The surface covered by this minibinder lies on an Mth938-like domain-containing protein from Pseudomonadota. It has three parts: an extended loop at the N-terminus, a neighbouring patch of beta strands, and one face of a helix.

Target sequence: MKFSLEQVGGLTIRAYDTGQVTVVIPPWHPLRGVVNIEQDDEGNAEFNDSFIISREHLTADWVPQTYDELQPEHLTTLLAYEPELILLGTGAQLRFPNGETMARIQEAGVGLEVMDTAAACRTFNILVAEGRNVVAALMMI

Starting binder, 75 residues: SRAALQRAIIAEVTRYAQATYRDPRNAGKFYLVDVRLEQDTEIYRFNLRRRGEIIILDMEDIRHGERERIIVPVN

Predicted starting complex, target first:
């Protein structure tokens, strides 16, 4: 019986540490080898600032670097990805957005899960493996 | 058998973990490794970390919710 260590759902998170998250871009993925995304020969891309990831998208173009900088518009801009679920990774500690922020996402019919970033990394990989339409917005640990 | 397959998966992830953590630049990192069986939807999830000269592999059988901790030497 065969098994594979390779991710098959899209972009996934390979590793995390304080101040760093490593994403793996599979060999078949459209972002593999794209010149504006720094990546090594194995498809590893390292992020040291807040970033957005989905099965298909990867960008550091996300403004809040810490929870205290988070504003409602930072989350509502994620609705443009048309996700069924937003994962918010709040850094080293779990912190909840205020009620106005939560309500704006709920009114769009999109799920919002809030967790510390280590948990968000683990949860994102599971959801991608299941084929779920998830967008994660991750602040550094 | 399922037990033999599980042992093969653990052996493969152990080799990966050892190769990864022998590089001291990786010693502080937490690694996420998912293993898929090609012939069904079962996924084993491994959370890896290094503590000194050992590696801790926390394995979860996602389908059945079963968990196991495996401890191996870095070398």
């Amino acid at each position: 019986m065969k098994f594979s260590l390779e991710q098959v759902g899209g972009l996934t998170i390979r590793a995390y540490d304080t101040g760093q998250v490593t994403v793996v871009i599979p060999p078949w993925h459209p972002l593999r080898g794209v010149v504006n995304i720094e990546q090594d020969d194995e498809g590893n891309a390292e992020f040291n600032d807040s970033f957005i990831i989905s099965r298909e998208h990867l960008t550091a173009d996300w403004v809040p670097q810490t929870y205290d900088e988070l504003q409602p518009e930072h989350l509502t801009t994620l609705l443009a990805y048309e996700p069924e679920l937003i994962l918010l990774g709040t850094g080293a500690q779990l912190r909840f957005p205020n009620g106005e922020t939560m309500a704006r996402i709920q009114e769009a019919g999109v799920g919002l899960e809030v967790m510390d970033t280590a948990a968000a990394c683990r949860t994102f990989n599971i959801l991608v493996a299941e084929g779920r339409n998830v967008v994660a917005a991750l602040m550094m640990i | 058998s399922r037990a033999a397959l599980q042992r093969a998966i653990i052996a493969e992830v152990t080799r990966y973990a050892q190769a990864t953590y022998r590089d001291p630049r990786n010693a502080g990192k937490f690694y996420l490794v998912d293993v898929r069986l090609e012939q069904d939807t079962e996924i084993y999830r491994f959370n890896l970390r290094r503590r000194g000269e050992i590696i801790i592999l926390d394995m979860e059988d996602i389908r059945h919710g079963e968990r196991e901790r495996i401890i191996v030497p870095v070398n």

Every structure here was computed, and each effect on binding reflects a prediction model's rating of the interface rather than a measurement.

In the starting design, the binder's first strand and the loop after it made backbone hydrogen bonds to target Tyr16, Arg14, Ser4 and Lys2. Its first helix lay against target Met1, Phe3 and Leu5, and its second strand reached target Ile126. Each candidate carried substitutions in the binder and was compared with the parent sequence, meaning the best design up to that point.

The first candidate changed phenylalanine 30 to isoleucine and tyrosine 31 to glutamate, and predicted affinity fell. The original rings had rested on target Tyr16 and on target Arg14 and Ala15, respectively. The variant could not be placed reliably, so lost aromatic packing is only a possible cause.

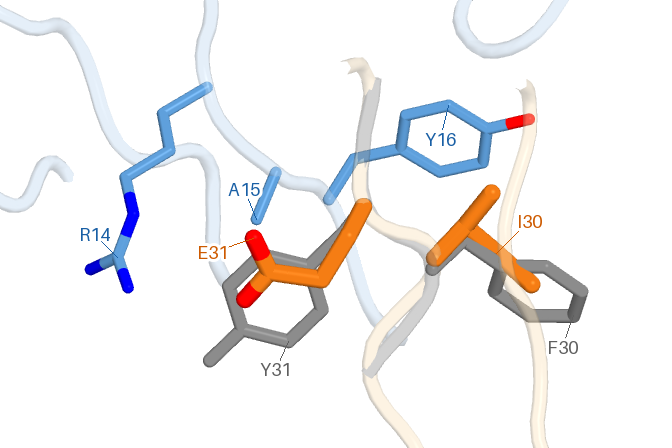
Phenylalanine 30 to isoleucine and tyrosine 31 to glutamate, with old side chains in gray, new ones in orange, and target Arg14, Ala15 and Tyr16 in blue. Here and below, any dashes link polar atoms that lie close in one sampled model; some don't hold up in repeat predictions, and the text doesn't count them.

Changing tyrosine 31 to leucine and leucine 32 to arginine was predicted to be severely damaging. Binder Leu32 had nestled among target Ile13, Tyr16, Cys121 and Arg122, where strand meets helix. No dependable pose emerged, but a positive charge would plausibly suit this largely nonpolar pocket poorly.

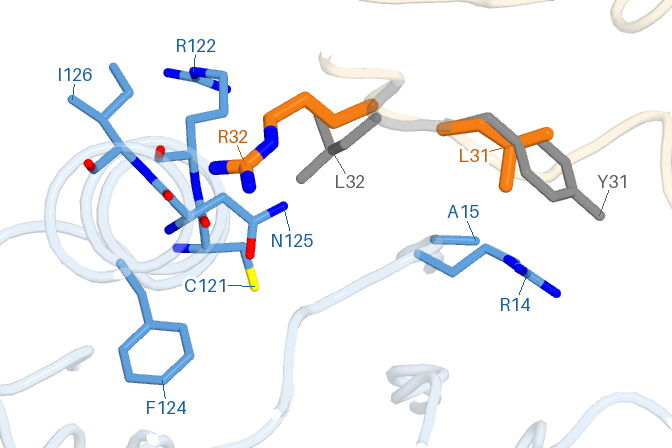
Tyrosine 31 to leucine and leucine 32 to arginine, near target Arg14, Ala15, Cys121 and Arg122.

With lysine 29 to tyrosine, predicted affinity was far lower. The lysine had lain against target Asp17, and without it the binder's placement became uncertain. The cost may have come from losing a favorable charge pairing or from forcing a ring into the loop.

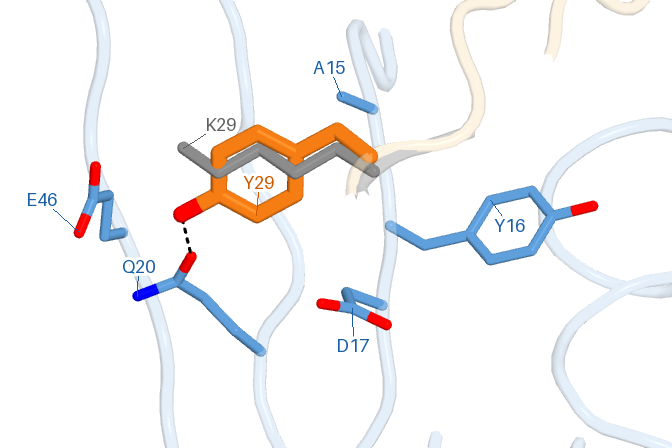
Lysine 29 to tyrosine, beside target Asp17, Gln20 and Glu46.

Leucine 32 to serine, paired with arginine 45 to methionine, came out far behind in the prediction. Binder Arg45 had leaned on target Ile126, close to the pocket holding binder Leu32. A small, polar serine would probably leave that pocket unfilled, although there was no trustworthy structure and either change could have contributed.

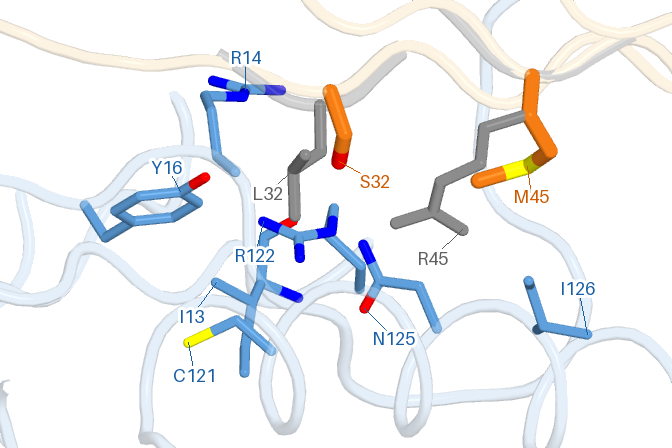
Leucine 32 to serine and arginine 45 to methionine, with target Ile13, Tyr16, Cys121 and Ile126.

Leucine 32 to tyrosine, made alone, sharply lowered predicted affinity. The model no longer settled on a binding arrangement, suggesting that the space between target Ile13 and Cys121 could not take a large ring with a polar tip.

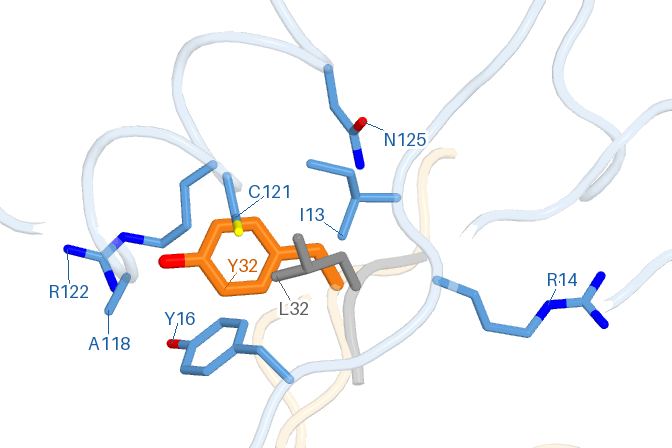
Leucine 32 to tyrosine, among target Ile13, Tyr16, Cys121 and Arg122.

Next came aspartate 40 to glycine, and predicted affinity rose. Neither residue kept up any contact with the target, so the interface offers no explanation. Glycine may have eased a turn in the binder's loop. This candidate became the parent sequence.

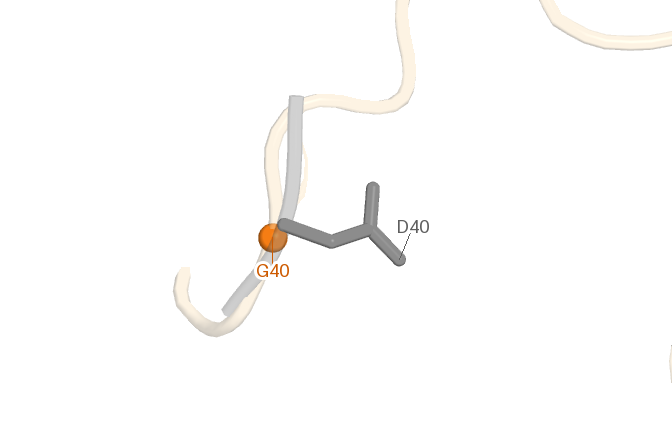
Aspartate 40 to glycine, with no target residue near enough to draw.

A candidate combining phenylalanine 30 to leucine with tyrosine 31 to phenylalanine was inferior by the score. Both positions kept their partners, and binder Lys29 gained target Ala15. However, binder Leu32 lost touch with target Ile13, as did binder Arg36 with target Val8, hinting that the strand sat less snugly.

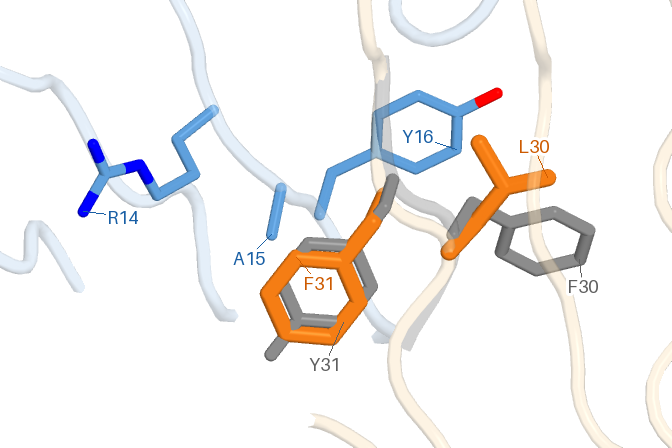
Phenylalanine 30 to leucine and tyrosine 31 to phenylalanine, against target Arg14, Ala15 and Tyr16.

Leucine 5 to valine together with phenylalanine 30 to valine came out ahead in the prediction. Binder Val30 preserved both the backbone hydrogen bond and the packing with target Tyr16. Binder residue 5 let go of target Phe3, while binder Leu37 picked it up. Repacking around that ring may have helped, but neither substitution can be credited alone. Both entered the parent sequence.

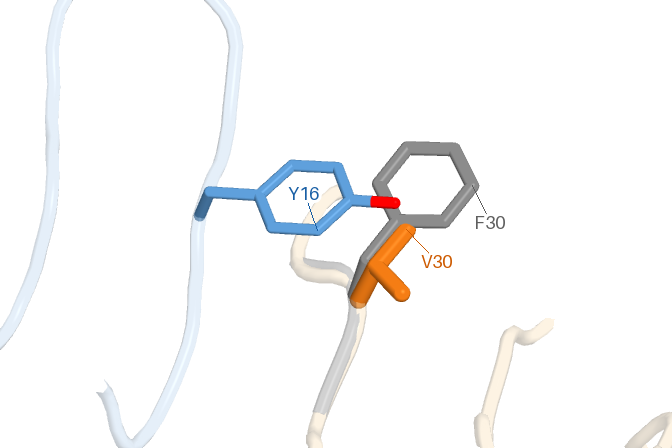
Phenylalanine 30 to valine, beside target Tyr16.

After valine 30 to tyrosine and aspartate 34 to leucine, predicted affinity fell steeply. Binder Val30 had rested on target Tyr16, whereas binder Asp34 had only grazed target Ser4 and Leu5. The new complex was too uncertain to interpret. Since phenylalanine had fitted at position 30, ring size alone seems an unlikely cause, leaving the added hydroxyl or the change at 34 as suspects.

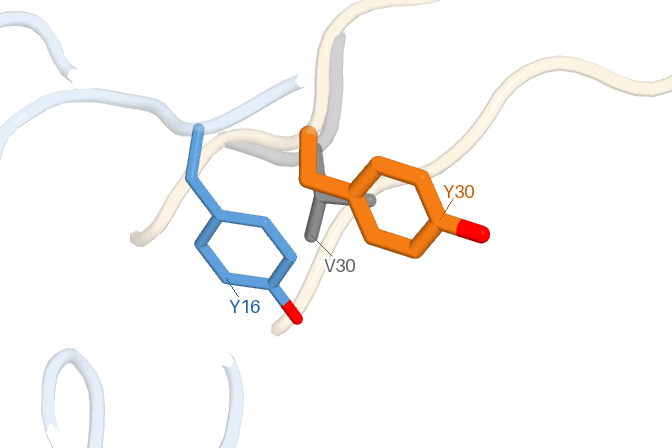
Valine 30 to tyrosine, next to target Tyr16.

Arginine 45 to leucine was predicted to be tolerated, rating about level with the parent sequence. Leucine still covered target Ile126, suggesting that this contact needs hydrocarbon more than charge. Binder Ile43 gained target Ala129, while binder Leu32 lost target Arg122. The substitution was not carried forward.

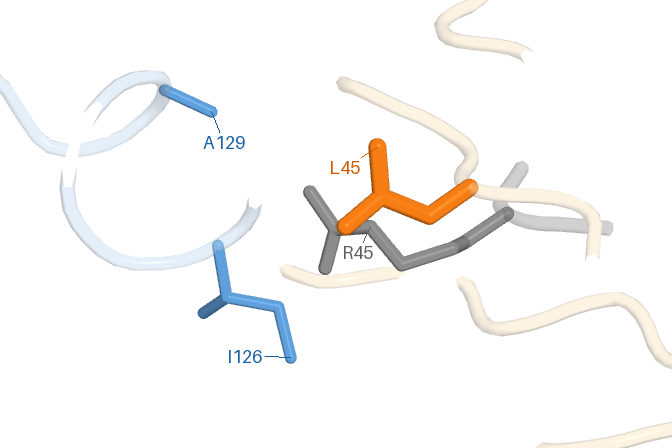
Arginine 45 to leucine, facing target Ile126 and Ala129.

Changing arginine 36 to leucine and glutamate 38 to serine lowered predicted affinity. Binder Leu36 kept the backbone bond to target Ser4 and added packing on target Val8, and binder Lys29 gained a hydrogen bond to target Gln20. Binder Ser38, however, gave up both the backbone bond and the packing with target Lys2, which may have outweighed those gains.

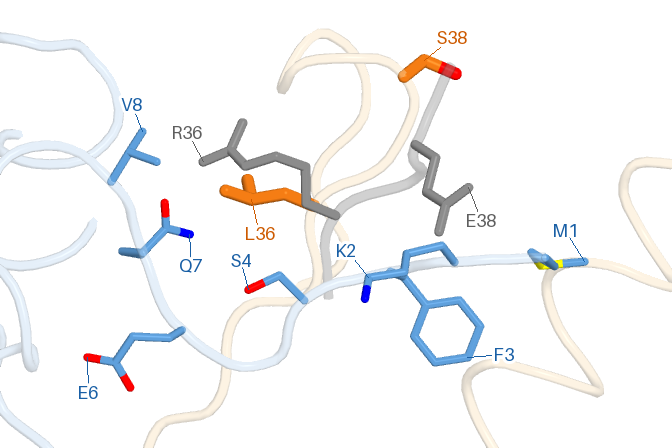
Arginine 36 to leucine and glutamate 38 to serine, along target Lys2, Ser4, Gln7 and Val8.

Valine 30 to leucine with leucine 32 to valine was far inferior by the score. The parent sequence's contacts with target Tyr16 and the adjoining pocket gave way to an unreliable pose. Valine is nonpolar but shorter than leucine, and at position 32 it may not have reached deeply enough.

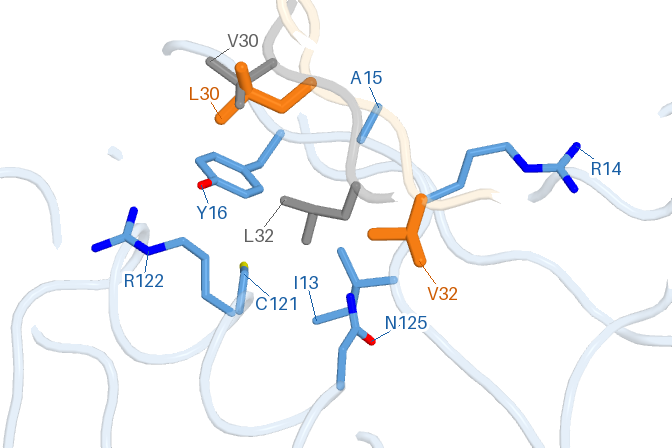
Valine 30 to leucine and leucine 32 to valine, with target Ile13, Tyr16, Cys121 and Arg122.

The pairing of isoleucine 9 to valine and valine 30 to leucine was predicted to be damaging. The new side chains still met target Phe3 and Tyr16, respectively. The visible loss lay next door, where binder Lys29 parted from target Asp17.

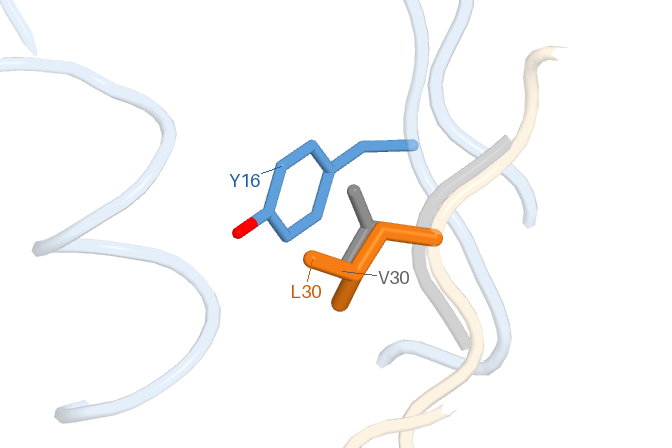
Valine 30 to leucine, alongside target Tyr16.

Arginine 36 to serine plus arginine 45 to tryptophan came out behind in the prediction. Binder Ser36 held the backbone bond to target Ser4, and binder Trp45 spread across target Ile126 and Ala129. Binder Leu32 lost target Arg122, but that had also happened in the tolerated Leu45 candidate, so the contacts leave this result unexplained.

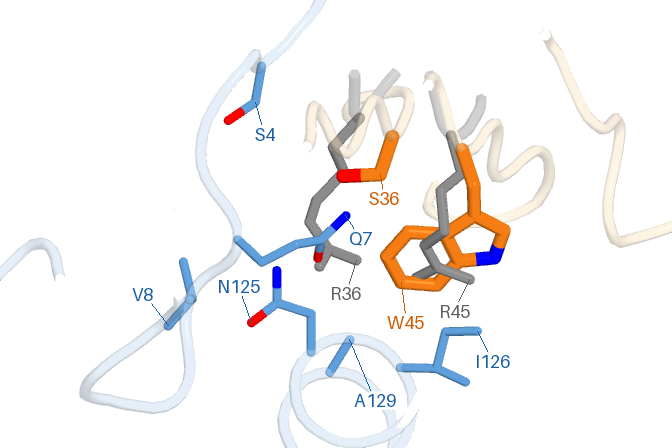
Arginine 36 to serine and arginine 45 to tryptophan, near target Ser4, Gln7, Ile126 and Ala129.

With lysine 29 to isoleucine and leucine 32 to phenylalanine, predicted affinity was much lower. The binder had no well-defined position on the target. Removing the charge beside target Asp17 and crowding the pocket at target Cys121 could each have hurt, consistent with the earlier single substitutions at these positions.

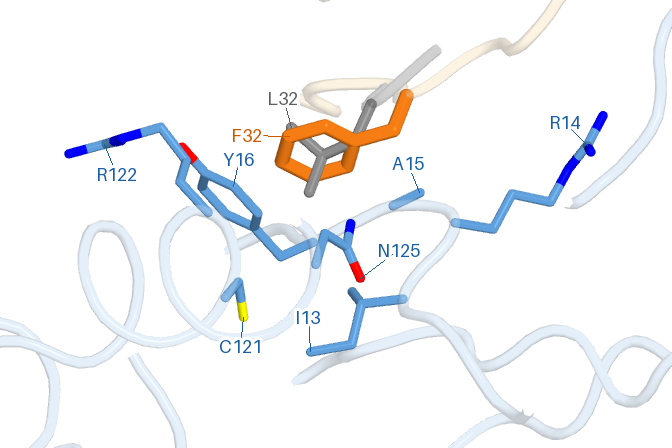
Leucine 32 to phenylalanine, among target Ile13, Tyr16, Cys121 and Arg122.

Alanine 8 to tryptophan made predicted affinity fall. Where alanine had just brushed target Phe3, tryptophan lay against both Phe3 and Met1. Yet binder Ile9 and Leu37 lost target Phe3, and binder Val35 lost target Leu5. The large ring apparently made its contacts at the expense of existing ones.

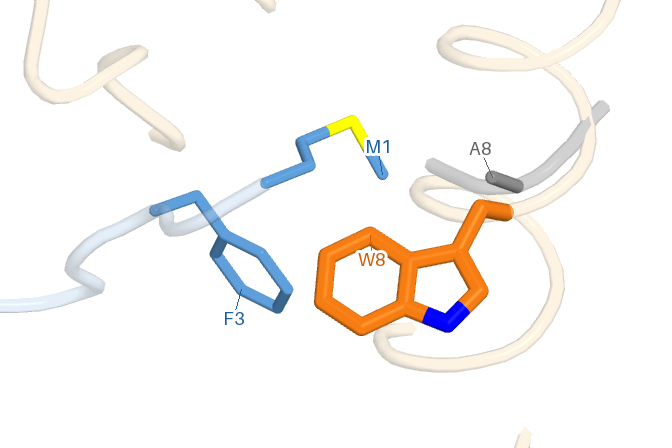
Alanine 8 to tryptophan, by target Met1 and Phe3.

Valine 30 to leucine, this time alone, was inferior by the score. The interactions with target Tyr16 survived, but binder Lys29 again separated from target Asp17. Leucine's shape may have nudged the adjacent loop, and this substitution could account for the earlier decline when it accompanied binder Val9.

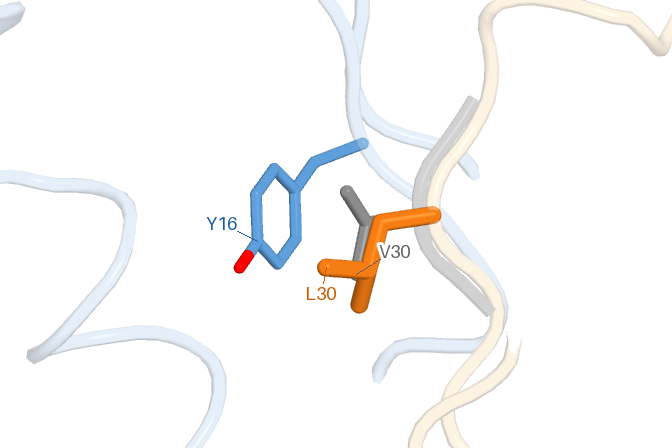
Valine 30 to leucine, with target Tyr16.

With valine 30 to phenylalanine and glutamate 42 to valine, predicted affinity was higher. The restored binder Phe30 held target Tyr16 as before, and binder Val42 lightly touched target Ala129, where glutamate had made no lasting contact. Binder Val13 gained target Leu5, and binder Arg36 formed a hydrogen bond to target Gln7. Binder Leu37 moved from target Phe3 to Met1, while binder Glu38 lost its backbone bond to target Lys2. The benefit may reflect this broader resettling and cannot be assigned to either substitution. Both were kept.

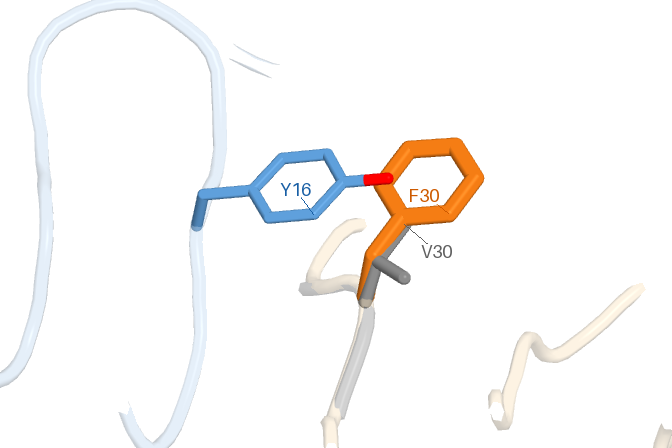
Valine 30 to phenylalanine, against target Tyr16.

That candidate was the best overall, with predicted affinity far above the start and a confidently modelled interface. Its net changes were leucine 5 to valine, aspartate 40 to glycine and glutamate 42 to valine, all outside the central contacts.

Final binder sequence: SRAAVQRAIIAEVTRYAQATYRDPRNAGKFYLVDVRLEQGTVIYRFNLRRRGEIIILDMEDIRHGERERIIVPVN

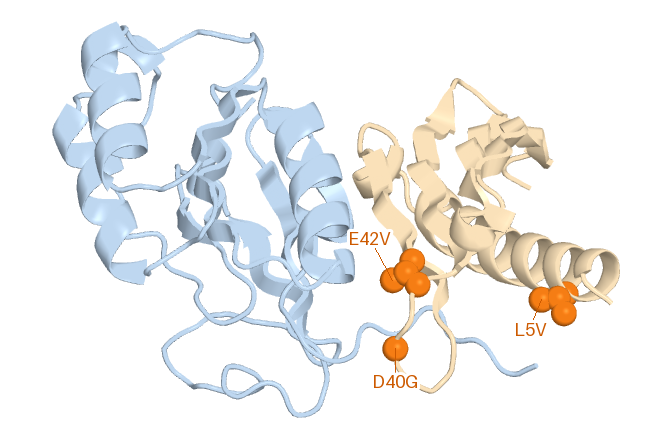
The final complex, with the target in pale blue, the binder in pale orange, and side chains that differ from the start as orange spheres.

Against this target, the predictions favor a binder strand whose backbone pairs with target Tyr16, Arg14 and Ser4 through positions 30, 32 and 36. They favor leucine at binder position 32, since every candidate with a smaller, aromatic or charged replacement fell far behind, and lysine at 29 beside target Asp17. Position 30 accepted phenylalanine or valine, while leucine is best avoided. Binder Tyr31 and Arg36 are worth retaining, though they were changed only in pairs, and either arginine or leucine at 45 can cover target Ile126.

Around target Phe3 and Leu5, the models favor nonpolar packing from residues such as binder Ile9, Val13 and Val35, with a small side chain at 8 in preference to a bulky ring. In the binder's loop, they favor glycine at 40 and, less certainly, valine at 42.